User: An asparagine in a loop of RepL, a replication/maintenance protein from Clostridium, is modelled hydrogen-bonding to a strand of my 89-residue minibinder. What else forms the interface?

The target, possibly a single domain, is: MENLECMISDEALVEHIIQSINLKGNQKIKVLKFLIENRNKENLIIMTQKEISQKCNVGSQTVARTVKTLQNAKFLIRIINGTYEIKLA

The starting binder is: NNGNMVEFKVRVRVLDPEANPRDVFGPFIREAGKIEKENPGLIEVEDLAILEPDVLELLIRATPRVARRAKKLLREFAEKNGMEMEVRE

Predicted structure:
């Protein structure tokens, strides 16, 4: 009955980023999905890479590589150590 | 830049029990990041910890002059934004 028109979903954002940078690897995609799903209303992820690794159940090296890839592509910006902003431009 | 760095922790507690702490931490973290960006090489937020759902702690390394400035700026920000701040040396 209530048909909420889908806003830009987390899944659409993840797919956009995957396609934009040709991101490969199930574990890297798992990290990306986790980051999108856990951003706050200001698109901040207030979490260290160690905590991301623990909560996402992905190895720390894969987390670091994924974060670096997203930063190099300008989809992720470091605010301070332990906080990243997701940029969708 | 004298290269003489001090380390200190800034701990903030969100005072409003109705507030979502993540929404309050974001602006504080951005203020810390702004101070870091405006003082390159003189200050770094090295680490972040969420000690309780409403308590954020930043580990900061800075030159003595920038450390004093940062503590002042962050305390003023915390007071304006409903946070109680403690500095730990």
């Amino acid at each position: 009955m209530e048909n909420l028109e889908c806003m830009i979903s987390d899944e659409a954002l993840v797919e956009h980023i995957i396609q934009s940078i040709n991101l490969k690897g199930n574990q890297k995609i798992k990290v990306l999905k986790f980051l999108i799903e856990n951003r706050n209303k200001e698109n901040l992820i207030i979490m260290t890479q160690k905590e991301i690794s623990q909560k996402c159940n992905v190895g720390s090296q894969t987390v670091a590589r994924t974060v670096k890839t997203l930063q190099n592509a300008k989809f992720l910006i470091r605010i301070i150590n332990g906080t990243y902003e997701i940029k969708l431009a | 830049n004298n290269g003489n760095m001090v380390e200190f922790k800034v701990r903030v507690r969100v005072l409003d029990p109705e507030a979502n702490p993540r929404d309050v931490f974001g602006p504080f973290i951005r203020e810390a990041g702004k101070i870091e960006k405006e003082n390159p090489g003189l200050i770094e937020v090295e680490d972040l910890a969420i000690l309780e759902p409403d308590v954020l702690e930043l580990l900061i390394r800075a030159t003595p002059r920038v450390a004093r400035r940062a503590k002042k700026l962050l305390r003023e920000f915390a007071e304006k934004n409903g946070m109680e701040m403690e500095v730990r040396e």

Expert: That asparagine is N81. Beside it, the binder's first helix and second strand cover the target's hydrophobic L44, I46 and I80, with charged K41, E42, R78 and E85 nearby. Every structure and outcome here is computed, and none is measured.

User: Substitutions are in the binder, and each step is compared with the best design so far, the template. Is binding worse or better with R30E?

Expert: Worse, by prediction. R30, on the first helix, rests against the target's L44 and forms salt bridges with E42 and E85. Glutamate puts a negative charge beside those acids, probably turning attraction into repulsion.

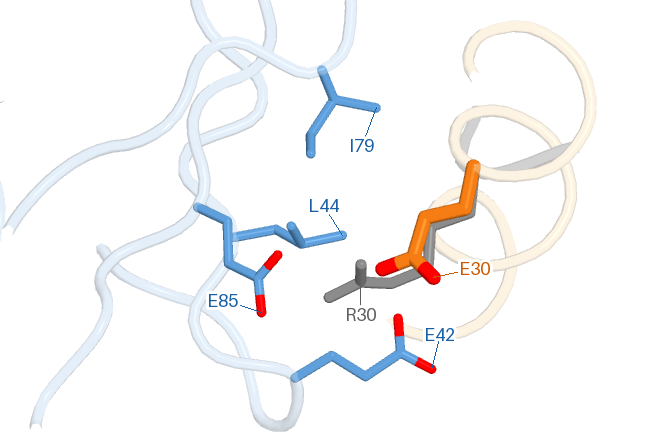
R30E near the target's E42, L44 and E85, with the old side chain gray, the new one orange and target residues blue. Only one of the repeated predictions is pictured each time, with dashes for its possible hydrogen bonds; the text follows the consensus of the predictions, so the two can differ.

User: Should D23W, R30H and G33M go into affinity maturation together?

Expert: No, predicted binding falls sharply. These helix substitutions remove the side chains pairing with the target's K41, E42 and E85, and add bulk near I79 and I80. No reliable complex emerges, and the blame cannot be divided.

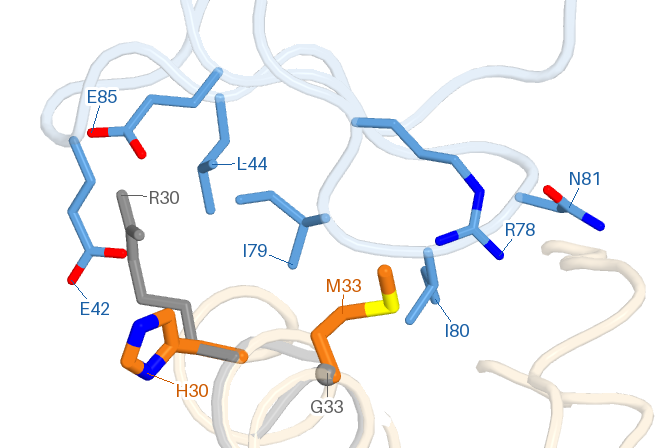
R30H and G33M laid onto the earlier pose, near the target's E42, I79, I80 and E85.

User: My colleague thinks G33A alone binds more poorly than the template. Is that so?

Expert: Yes, the predictions agree. Glycine only grazes the target's I79 and I80. Alanine packs against I79, but the binder's E36 loses its salt bridge to R78, and its R22 nears the target's positive K55. Even a methyl group may shift the helix.

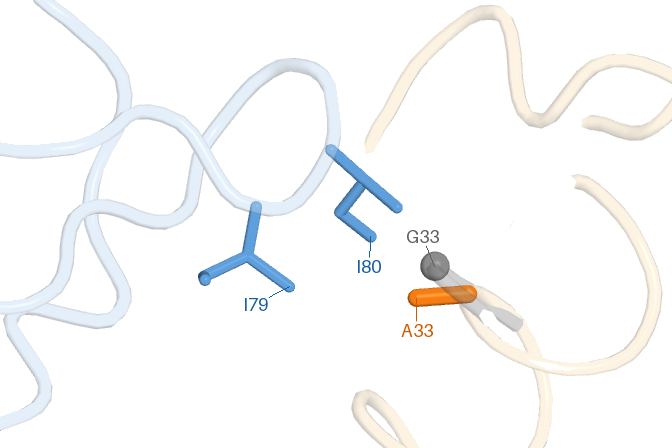
G33A beside the target's I79 and I80.

User: Is D23E worth synthesizing for tighter binding?

Expert: Likely so; predicted binding improves, and this becomes the template. The contacts do not explain why. Aspartate packs and pairs with the target's K41, whereas the longer glutamate merely brushes E42.

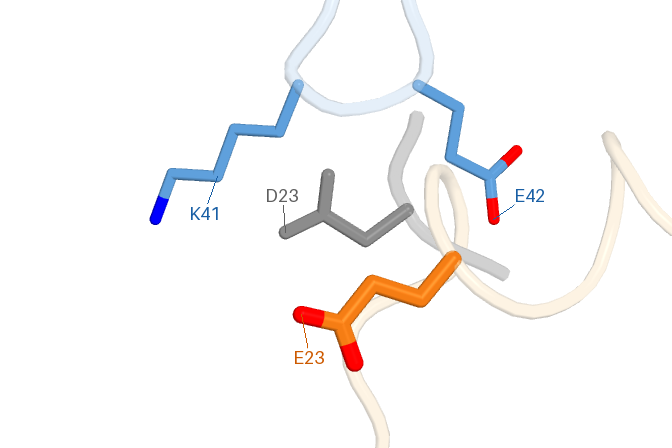
D23E beside the target's K41 and E42.

User: Is binding worse or better with I29M?

Expert: Much worse, as modelled. On the helix, isoleucine contacts the target's I46, I80 and T83, while methionine keeps only T83. The binder's E36 gains packing against I80, but its E44 loses a hydrogen bond to N81. Thinner hydrophobic contact may contribute in this setting.

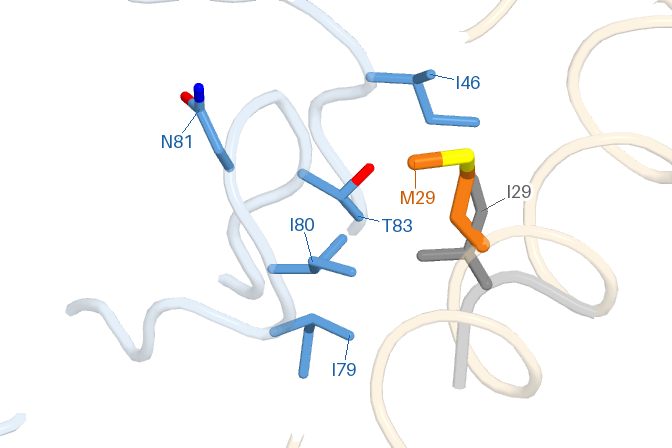
I29M among the target's I46, I80 and T83.

User: Should R30Q go into the maturation round?

Expert: No, it is predicted to undermine binding. Glutamine still lies against the target's L44 but lacks arginine's salt bridge to E85, which suggests that the charge matters.

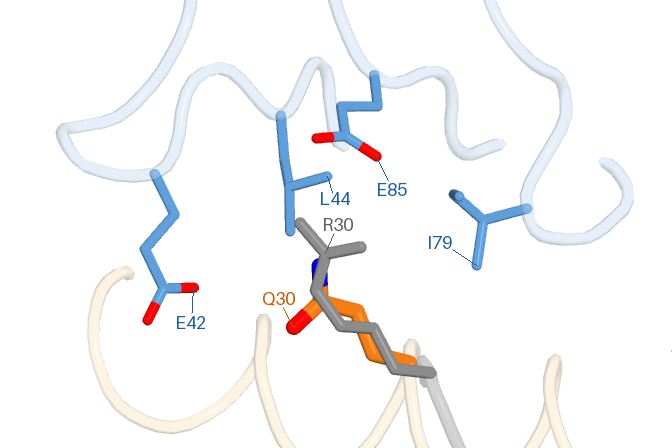
R30Q near the target's L44 and E85.

User: Is my colleague right that I50K binds more poorly?

Expert: Yes, far more poorly in the predictions. Either side chain, on the second strand, scarcely reaches the target's I46. Elsewhere, the binder's E44, V45 and E46 lose their hydrogen bonds to N81, and its D47 makes a backbone bond there instead. The strand seems to slip, and a new bond from the binder's E23 to the K41 backbone does not compensate.

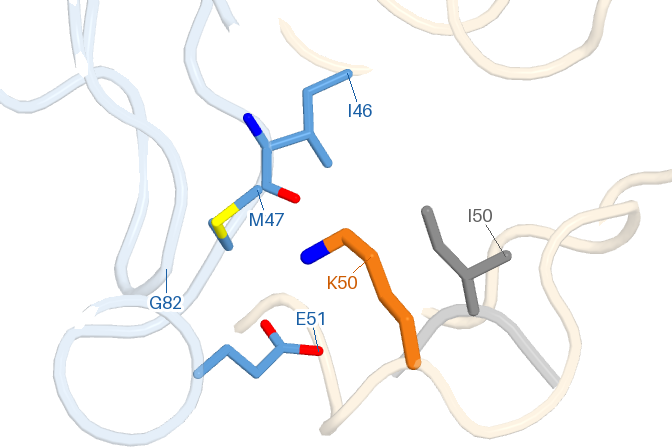
I50K near the target's I46 and E51.

User: Is a variant combining R22L, I29M and I50K worth making?

Expert: Likely yes; it is predicted to bind better, and all three substitutions enter the template. K50 now hydrogen-bonds to the target's I46 backbone and pairs with E51, despite lying near K55. M29 again keeps only T83. On the helix, L22 makes a backbone hydrogen bond to the target's N40, which R22 hardly touches in the previous template, and neighbouring E23 engages N40 and the K41 backbone.

Two substitutions that are damaging alone thus belong to a favorable combination. Removing arginine's charge may let the binder settle differently, but R22L is never tested alone.

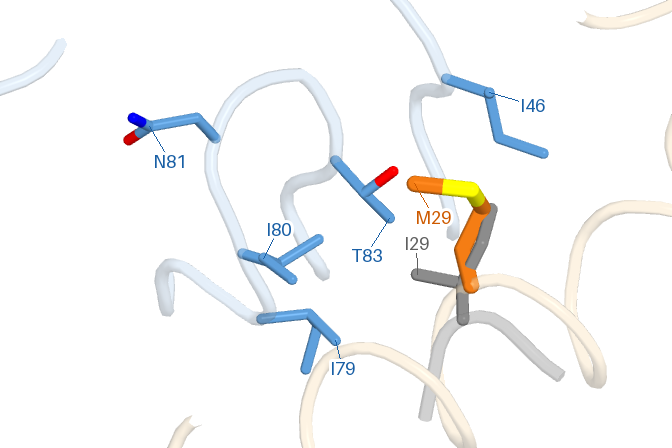
I29M near the target's I46, I80 and T83.

User: Is binding worse or better with E23D, E36I and K50V?

Expert: Far worse, by prediction. D23 holds on to the target's K41 but leaves N40. I36, on the helix, keeps the contact with I80 but cannot pair with R78, and V50 gives up the bonds to I46 and E51. Losing both salt bridges is a plausible cause, though neither loss is isolated.

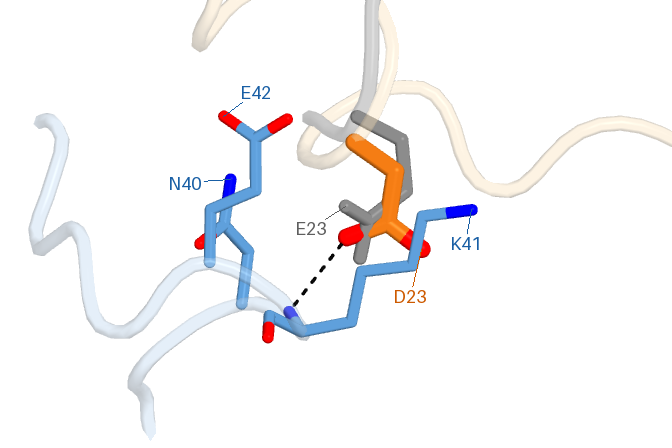
E23D beside the target's N40, K41 and E42.

User: Should R30Q go into maturation on this newer template?

Expert: No, modelled binding drops again. Contact with the target's L44 survives and the E85 salt bridge goes, while the binder's V45 and L48 lose packing against N81 and I46 respectively. The repeat strengthens the case for arginine.

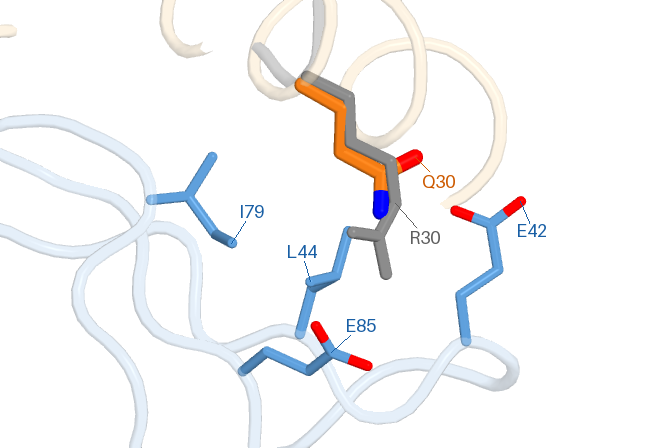
R30Q near the target's E42, L44 and E85.

User: My colleague expects F25V, G26N and P27K together to bind more poorly. Do you agree?

Expert: Yes, the predicted loss is large, with no dependable binding arrangement. The original helix residues only skim the target: F25 at I46, G26 at N40, L44 and I46, and P27 at E42. Asparagine may not fit where glycine sits, but any of the three could be responsible.

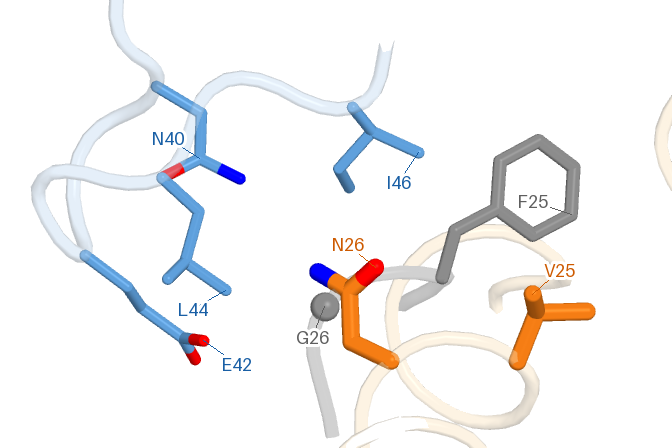
G26N and F25V near the target's N40, L44 and I46.

User: Is P27R worth synthesizing?

Expert: Likely yes; computed binding improves, and R27 joins the template. Where proline just grazes the target's E42, arginine forms a salt bridge. That may also offset the binder's E23, which now lies close to the same acid.

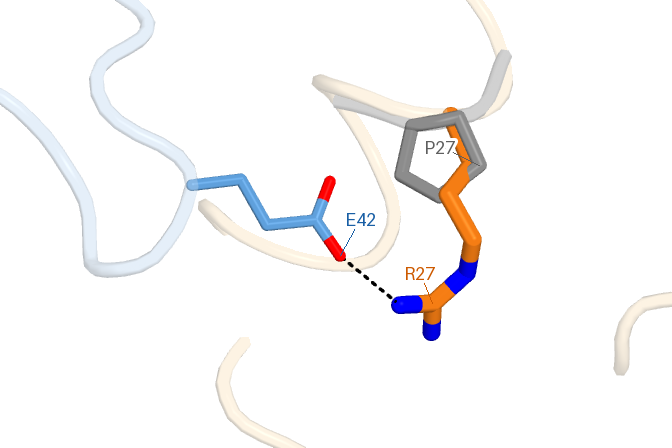
P27R beside the target's E42.

User: Is binding worse or better with E46Y?

Expert: Worse, as predicted. On the binder's second strand, glutamate and tyrosine alike make only glancing contact with the target's N81, so the contacts leave the loss unexplained.

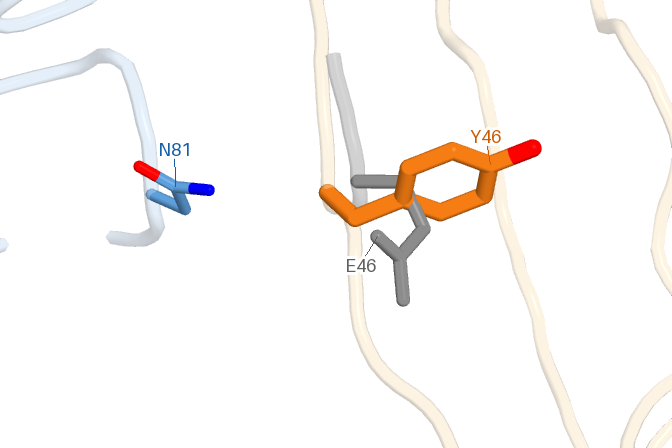
E46Y beside the target's N81.

User: Should A19D, E23D and K50F go into maturation?

Expert: No, together they weaken predicted binding. Binder position 19, in a loop, has no lasting target contact either way. D23 gains a hydrogen bond to the target's N40 and a salt bridge to K41, but loses the bond to the E42 backbone. F50 trades lysine's bonds to I46 and E51 for packing against I46. That trade may be costly, though the effects cannot be separated.

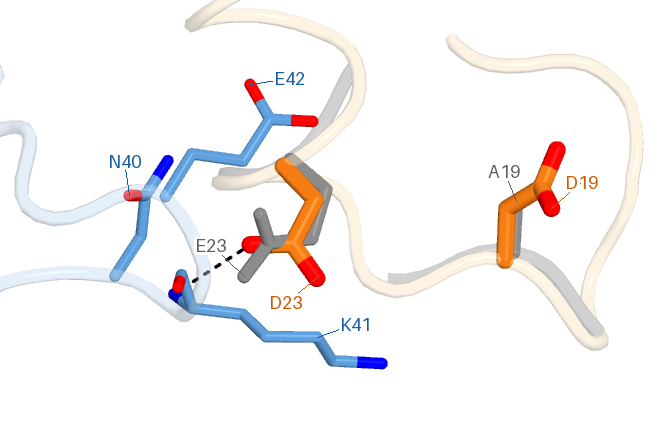
E23D and A19D, with the target's N40, K41 and E42.

User: Is my colleague right that R30K, G33P and K50H together bind more poorly?

Expert: Yes, predicted binding is much weaker, and the complex is too uncertain to read. The substitutions alter the partners of the target's E85 and E51 and put proline near I79 and I80. Proline can distort a helix, so this says little about K30 or H50 individually.

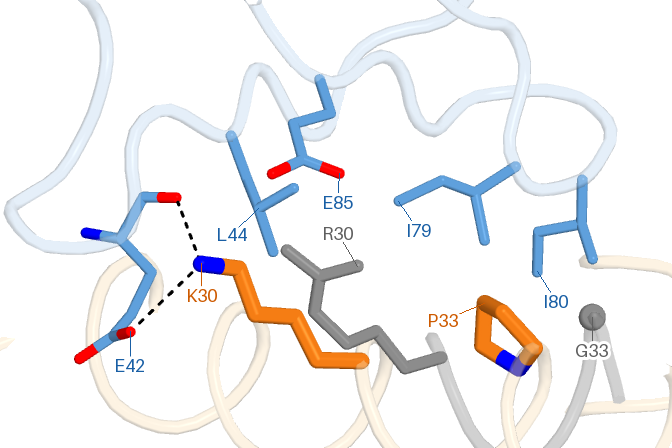
R30K and G33P near the target's L44, I79, I80 and E85.

User: Is M29L worth making?

Expert: No, it is predicted to bind far worse. Leucine adds the target's I46 and I80 to methionine's contact with T83, and the binder's E46 regains a backbone bond to N81. However, the binder's E23 loses its hold on N40 and the K41 backbone. Leucine may reposition the helix, so fuller local packing need not help the whole interface.

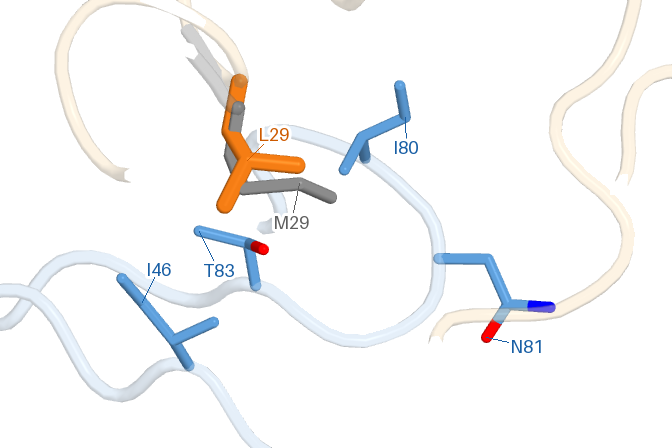
M29L among the target's I46, I80 and T83.

User: Is binding worse or better with G26D?

Expert: Much worse in the predictions, with no trustworthy pose. Glycine lies lightly against the target's N40, L44 and I46. Aspartate probably crowds that spot and buries a charge against hydrophobic side chains. Crowding would also fit the earlier variant containing G26N.

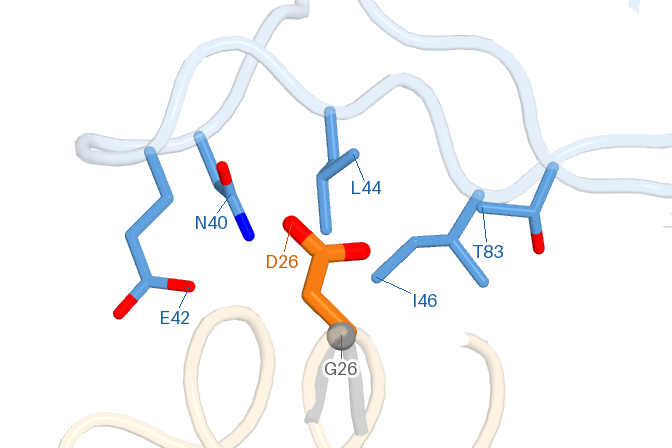
G26D laid onto the earlier pose, near the target's N40, L44 and I46.

User: Which design is best overall, and what does this target want?

Expert: The best carries R22L, D23E, P27R, I29M and I50K. It is predicted to bind far better than the start, with a confidently modelled interface.

Its sequence is: NNGNMVEFKVRVRVLDPEANPLEVFGRFMREAGKIEKENPGLIEVEDLAKLEPDVLELLIRATPRVARRAKKLLREFAEKNGMEMEVRE

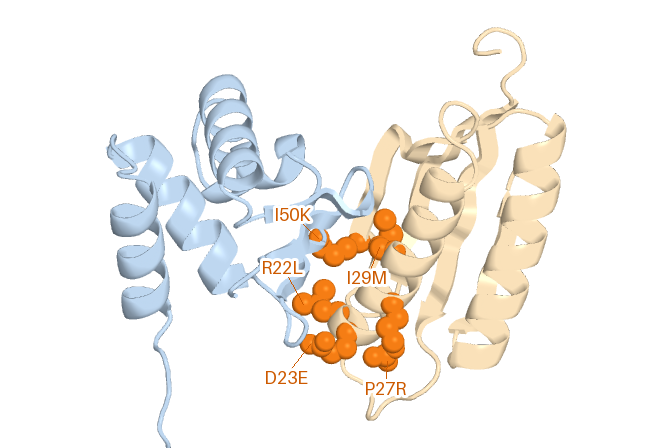
The final complex, with the target pale blue, the binder pale orange and side chains that differ from the start as orange spheres.

The predictions favor complementary charges around a hydrophobic centre. The binder's R27, R30 and K50 pair with the target's E42, E85 and E51 respectively, and its E36 pairs with R78. Single substitutions support the two arginines most directly. On the binder's strand, hydrophobic V45 covers the target's I80 and bonds through its backbone to N81, while L48 covers I46 and G82. On the helix, L22 and E23 hold the target's loop from N40 to E42, with glutamate favored over aspartate.

The predictions also favor keeping glycine at binder positions 26 and 33 and glutamate at 46, and avoiding acidic or neutral replacements for R30. M29, against the target's T83, and K50 are favored only as introduced together with L22. Leucine at 29 is disfavored despite its fuller packing, so each substitution is best judged in the template that will carry it.